Mutating a helical minibinder against an actinomycete DUF3800 protein

The starting design was a 67-residue minibinder that laid two helices against its target, a DUF3800 domain-containing protein from Actinomycetes. Nothing was measured in a laboratory: every structure and every effect described here was computed by a predictive model.

Target sequence: MTPLSWDPTPGAHIYVDESTAGDYLLMGAVVASADAPQMRSVMRGLLLPGSRSLHMRKEQKRAATILSTVVGLGPKVAIFRVSRTTPALDARRATVHALAELACQLRADRVVFDTIDSMSARDRAWVIEGVHLAGEPTPPFGYHHQRRHEEPLLWIPDAVGWAWARGGQHRRAVERICYLVDL

Starting binder sequence: GLTKDEKETLEFYKEAGKIAKAMDKANKKAKEEGSEAGKKAFEALTEIRRQFRKRFVKFLSEADERQ

The binder's second helix made most of the contacts. Along it, Phe42 rested on target Leu4, Arg50 and Arg53 on target Leu183, Phe52 on target Leu133, and Phe56 on target His97 and Leu133. Further on, Val57 met target Asp90 and Ala94, and Leu60 lay against target Arg93. From the first helix, Tyr13 touched target His132 and Leu133. Three salt bridges joined binder to target: Lys31 to Asp7, Arg53 to Glu101, and Asp64 to Arg93.

All mutations were in the binder. Each mutant was built from, and compared with, the working design, meaning the best one up to that point.

1. With Arg50Val, the binder was predicted to hold the target far less firmly. Arg50, on the second helix, had lain against Leu183, the target's last residue, and the mutant had no reliable bound position. Valine is short, uncharged and less suited to a helix than arginine, and any of these differences may have mattered. The starting design was kept.

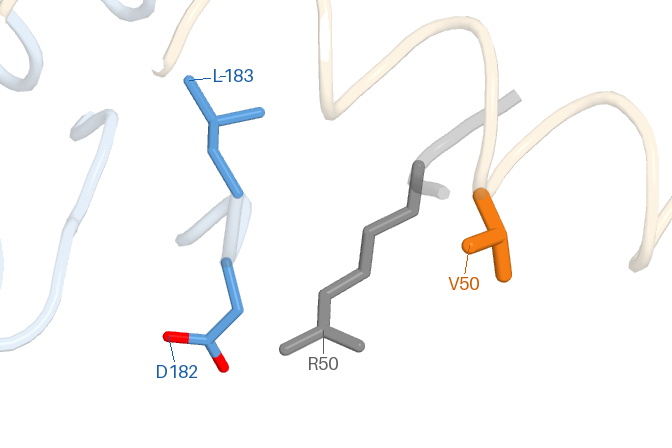
Arg50Val, overlaid on the earlier design's pose, near target Asp182 and Leu183, with the old side chain gray, the new one orange and target residues blue. Throughout, dashed lines are the polar contacts of just the one model drawn; only those that persist from model to model count as bonds in the text.

2. From what the model said, Phe52Asp likely diminished binding severely. The ring of Phe52 had covered target Leu133, whereas the aspartate mutant could not be placed with confidence. Burying a charge against a leucine costs it its water and offers no partner in return, which probably explains the drop.

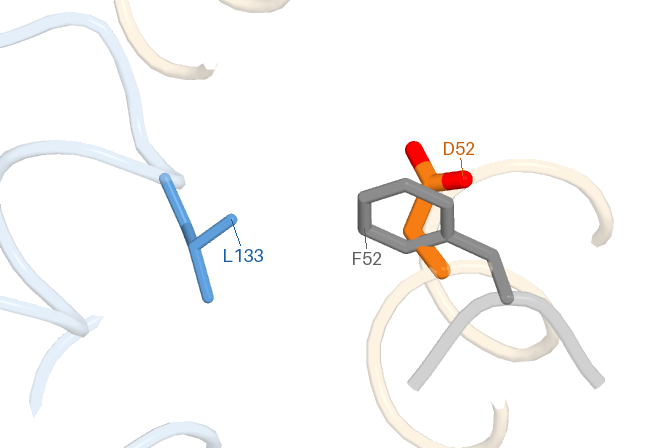
Phe52Asp beside target Leu133.

3. Judged against the working design, Phe42Trp + Asp64Ser conferred much weaker predicted binding. The pair altered both ends of the second helix, where Phe42 had met target Leu4 and Asp64 had paired with target Arg93. No dependable complex emerged. Tryptophan may have been too bulky, and serine cannot form a salt bridge, but their effects could not be separated.

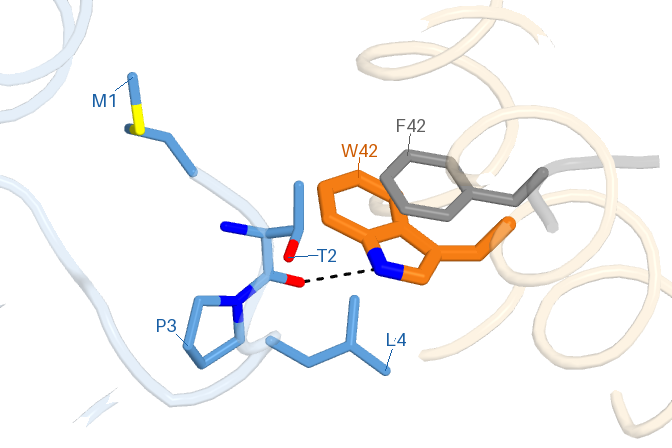
Phe42Trp with target Met1, Thr2, Pro3 and Leu4.

4. The prediction for Ser61Trp placed it far below the working design. Binder Ser61 had only grazed target Asp90 and Arg93, and with tryptophan there the binding arrangement became uncertain. A light contact need not mean spare room: the large ring may have crowded this charged part of the target.

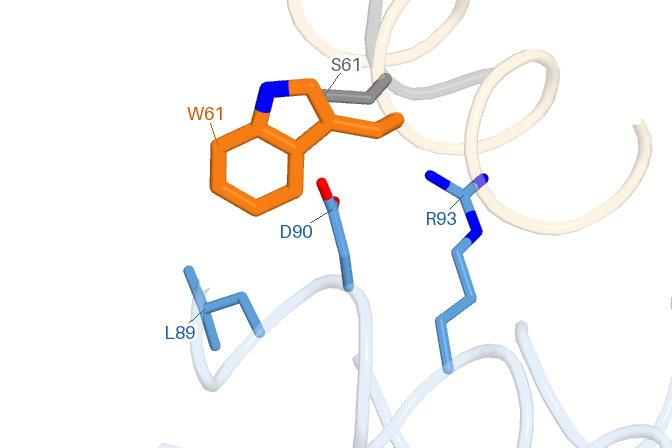
Ser61Trp, overlaid on the earlier design's pose, near target Leu89, Asp90 and Arg93.

5. With Phe56Leu + Leu60Phe, the modelled binder held the target much more loosely. Phe56 had spanned target His97 and Leu133, while Leu60, one turn along, had leaned on target Arg93. The swap preserved the overall composition, yet the model found no convincing fit. Shape at each site probably counted for more than total hydrophobicity, though either mutation could have been responsible.

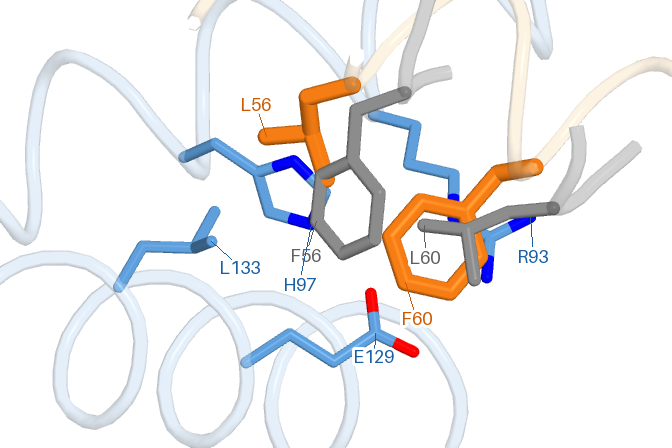
Phe56Leu and Leu60Phe among target Arg93, His97, Glu129 and Leu133.

6. According to the model, Arg50Thr likely weakened binding, though the drop was not a drastic one. Threonine still touched target Leu183, as arginine had, so contacts alone did not explain the result. Arginine's length or its positive charge, close to the target's acidic end, may have supplied something that both threonine and valine lacked.

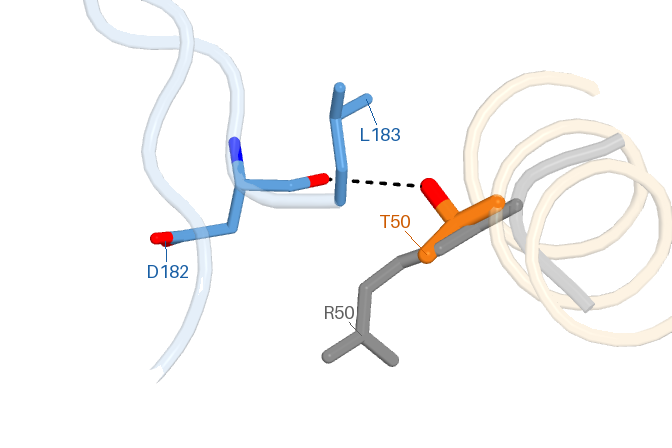
Arg50Thr beside target Asp182 and Leu183.

7. Set against the working design, Phe42Asp + Lys54Arg gave far poorer predicted binding. Phe42 had rested on target Leu4 and Lys54 had just brushed target Leu183; the mutant's placement was unreliable. Putting a charge against a leucine looked the harsher change, since lysine to arginine is conservative, but this mutant isolated neither.

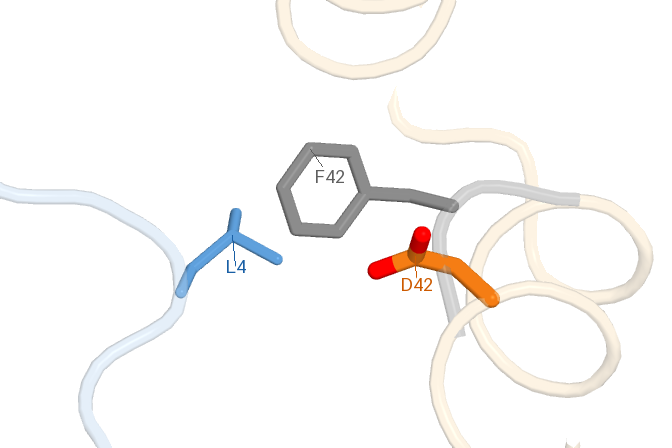
Phe42Asp, overlaid on the earlier design's pose, next to target Leu4.

8. The computed result for Thr9Ile put it above the working design. Neither residue at this first-helix position kept a steady contact with the target. Elsewhere, binder Arg49 gained a salt bridge to target Glu101, and binder Arg53 traded its packing on target Leu183 for packing on Ala98. The benefit was presumably indirect, perhaps because the more hydrophobic isoleucine changed how the helices settled together. This mutant became the working design.

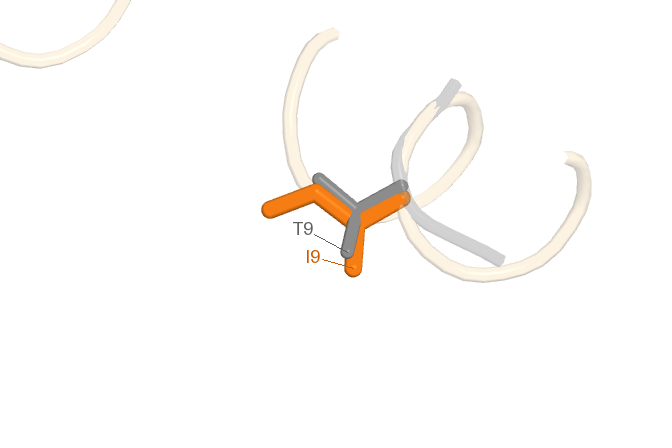
Thr9Ile, with no target residue close enough to be drawn.

9. With Ala20Glu, the binder was expected to grip the target far less firmly. Ala20, on the first helix, had made no lasting target contact, yet the mutant had no trustworthy bound position. No lost contact of its own accounted for that. A longer, acidic side chain may have disturbed the binder's packing or been repelled by nearby target Glu101.

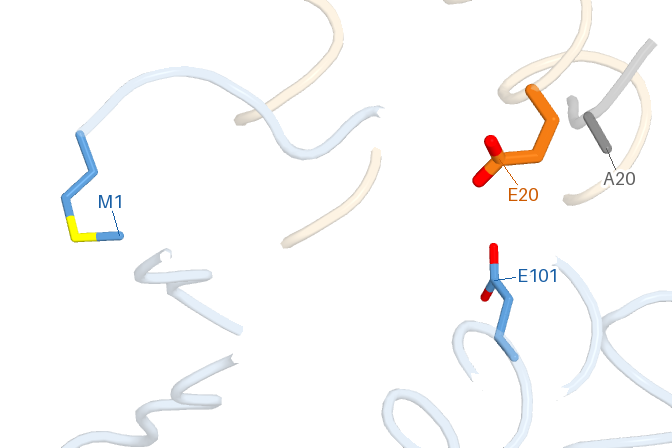
Ala20Glu with target Met1 and Glu101.

10. From the model's account, Lys4Glu + Asp24Gln likely enhanced binding. Neither first-helix position touched the target steadily, before or after. However, binder Asn27 now packed against target Ser5 and hydrogen-bonded to its backbone, and binder Phe42 also reached Ser5. Glutamate near a helix's start and glutamine in place of aspartate both tend to stabilize helices, so a steadier first helix is one possible explanation. Neither mutation could be credited alone, and both were carried forward.

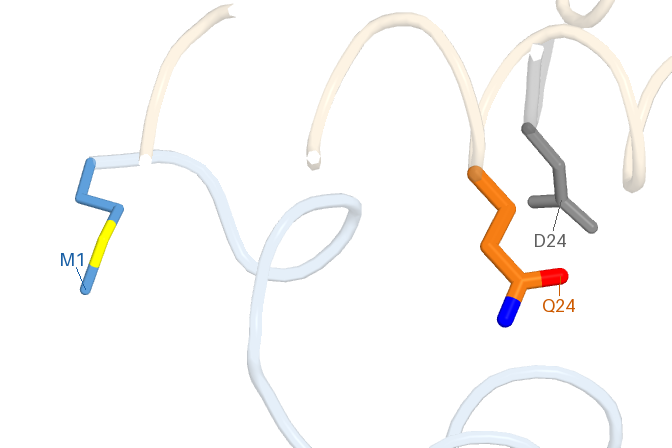
Asp24Gln near target Met1.

11. Compared with the working design, Tyr13Arg + Arg50Lys conferred greatly reduced binding in the prediction. Tyr13 had lain on target His132 and Leu133, and Arg50 by now touched both target Asp182 and Leu183. The mutant gave no credible complex. One mutation exchanged an aromatic ring for a charge, while the other kept the charge but lost arginine's flat tip; their shares of the loss were unknown.

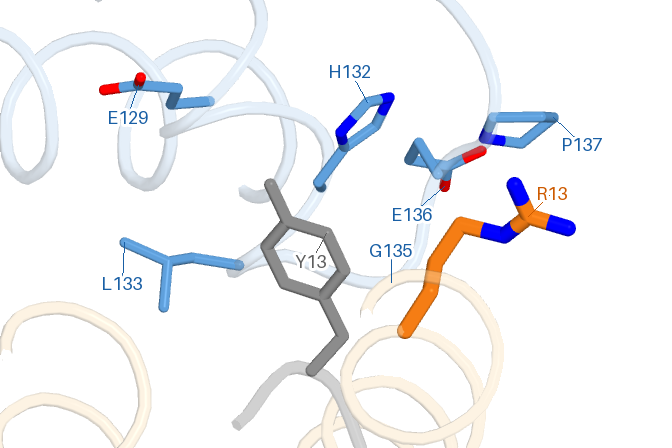
Tyr13Arg near target Glu129, His132, Leu133 and Glu136.

12. The model ranked Arg53Met far below the working design. Binder Arg53 had been doing two jobs, packing against target Ala98 and, once again, Leu183 while forming a salt bridge with Glu101. With methionine, the model could not settle on a bound arrangement. Methionine offers a long nonpolar chain but no charge, so the pairing with Glu101 was probably important.

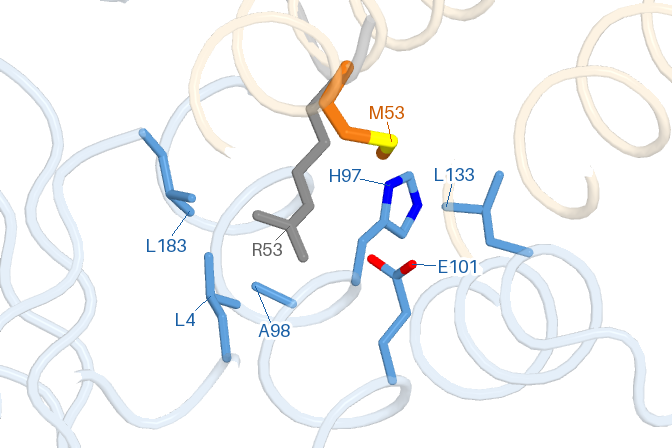
Arg53Met, overlaid on the earlier design's pose, among target His97, Ala98, Glu101 and Leu183.

13. With Val57Ile, the binder was predicted to hold the target more firmly. Valine had touched target Asp90 and Ala94; isoleucine kept both contacts and added Arg93. Its one extra carbon apparently filled a little space against this target helix, where even charged residues offer nonpolar stems to pack on. Ile57 joined the working design.

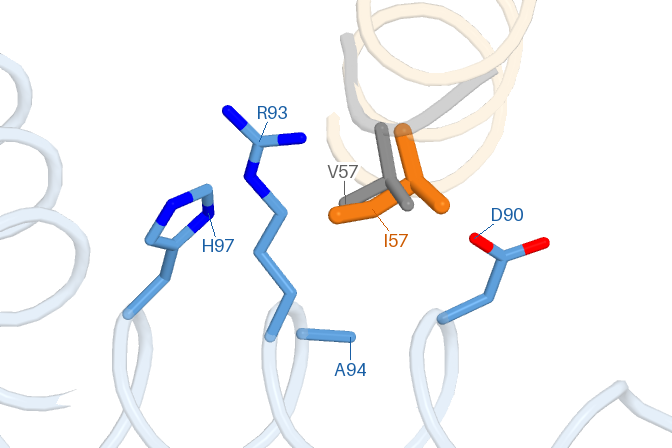
Val57Ile against target Asp90, Arg93, Ala94 and His97.

14. Going by the model, Phe42Glu likely diminished binding sharply. Binder Phe42 had come to cover target Thr2, Leu4 and Ser5, and the glutamate mutant could not be positioned reliably. This single change showed that position 42 was sensitive in its own right, probably because a flexible, charged side chain cannot replace a broad ring against Leu4.

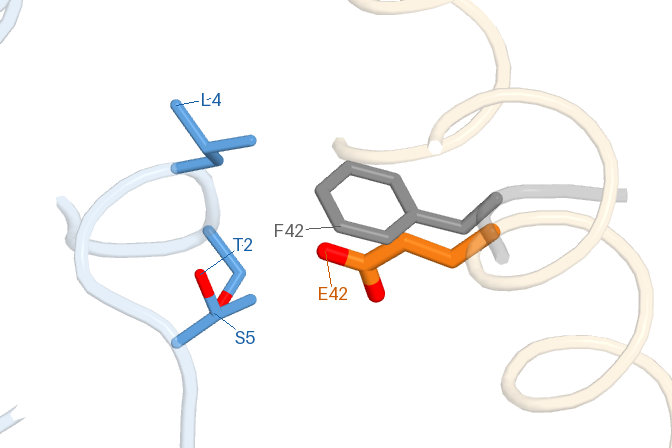
Phe42Glu, overlaid on the earlier design's pose, near target Thr2, Leu4 and Ser5.

15. Relative to the working design, Leu60Tyr gave much weaker predicted binding. Tyrosine still lay against target Arg93, as leucine had, but binder Ile57 lost its hold on Arg93 and binder Arg50 lost Leu183. The larger ring may have nudged the second helix out of place, an idea consistent with the earlier mutant carrying Leu60Phe.

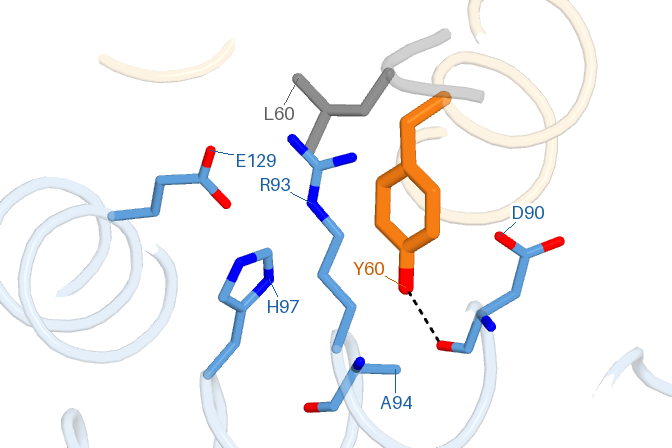
Leu60Tyr near target Asp90, Arg93, Ala94, His97 and Glu129.

16. The prediction for Tyr13Asp + Lys31Arg put it far beneath the working design. Tyr13 had covered target His132 and Leu133. Lys31 had paired with target Asp7, besides packing on Ser5 and hydrogen-bonding to its backbone. No secure binding arrangement remained. Aspartate seemed ill-suited to the leucine, and arginine might not reproduce lysine's geometry, but the blame could not be divided.

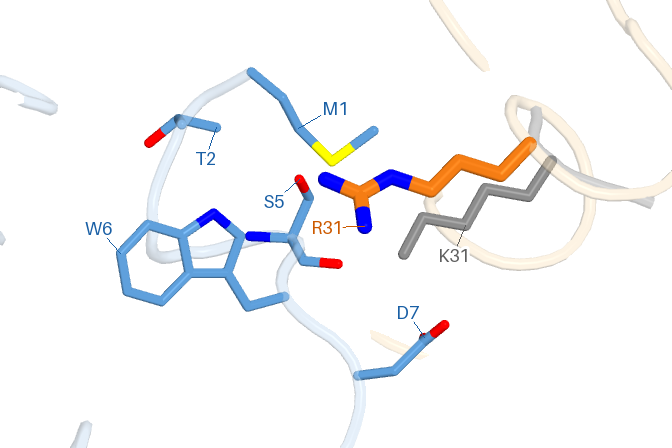
Lys31Arg, overlaid on the earlier design's pose, near target Thr2, Ser5, Trp6 and Asp7.

17. With Tyr13Met, the binder's computed hold on the target was far weaker. Tyrosine's contacts with target His132 and Leu133 gave way to an uncertain placement. Since methionine is itself hydrophobic, the site seemed to need something more specific, most likely a flat aromatic ring, which arginine and aspartate had also lacked.

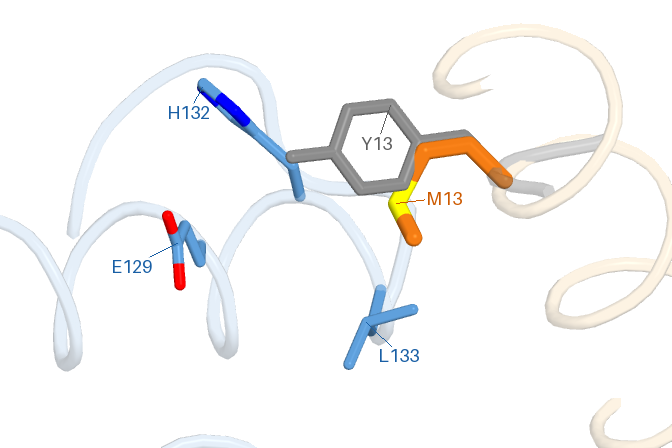
Tyr13Met, overlaid on the earlier design's pose, beside target Glu129, His132 and Leu133.

18. From what the model said, Phe42Ile likely reduced binding, although less severely than glutamate had. Phenylalanine had touched target Thr2, Leu4 and Ser5, while isoleucine made no steady target contact. Binder Asn27 also moved its hydrogen bond from the backbone of target Ser5 to that of Leu4. Isoleucine had suitable chemistry but apparently too little reach, and Phe42 stayed.

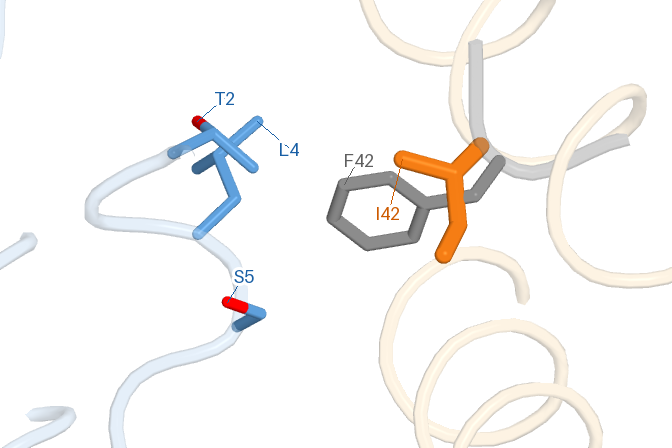
Phe42Ile near target Thr2, Leu4 and Ser5.

The best design overall was mutant 13, carrying Lys4Glu + Thr9Ile + Asp24Gln + Val57Ile. It was predicted to bind far better than the starting design, with a confidently modelled interface. Of its four new residues, only Ile57 touched the target steadily.

Final binder sequence: GLTEDEKEILEFYKEAGKIAKAMQKANKKAKEEGSEAGKKAFEALTEIRRQFRKRFIKFLSEADERQ

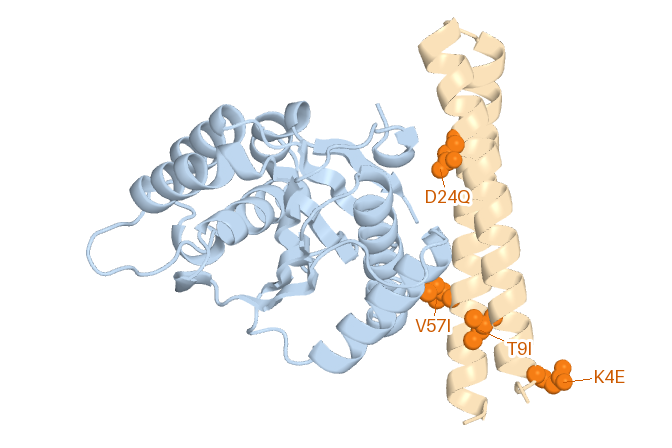
The whole final complex, with the target pale blue, the binder pale orange and the side chains that differ from the start shown as orange spheres.

For this target, the predictions favored aromatic binder residues on the exposed leucines: Tyr13 and Phe52 at target Leu133, and Phe42 at target Leu4. Binder Phe56 also covered Leu133 and His97, though it was never changed alone. Against the target helix bearing Asp90, Arg93 and Ala94, they favored closely fitting aliphatic side chains, Ile57 and Leu60, with a small residue at 61.

Among polar contacts, the predictions favored long, positive side chains: binder Arg53, joined by Arg49, at target Glu101, and binder Arg50 by target Leu183. The final design also tied Asn27 and Lys31 to target Ser5, Lys31 to target Asp7, and Asp64 to target Arg93, although none of these binder residues was tested singly.

The changes to avoid, by these predictions, were acidic residues at binder positions 20, 42 and 52, large rings at 60 and 61, and loss of the aromatics at 13 and 42 or the arginines at 50 and 53. Predicted gains came instead from one small enlargement at the interface and from first-helix mutations that appeared to help neighboring residues reach the target.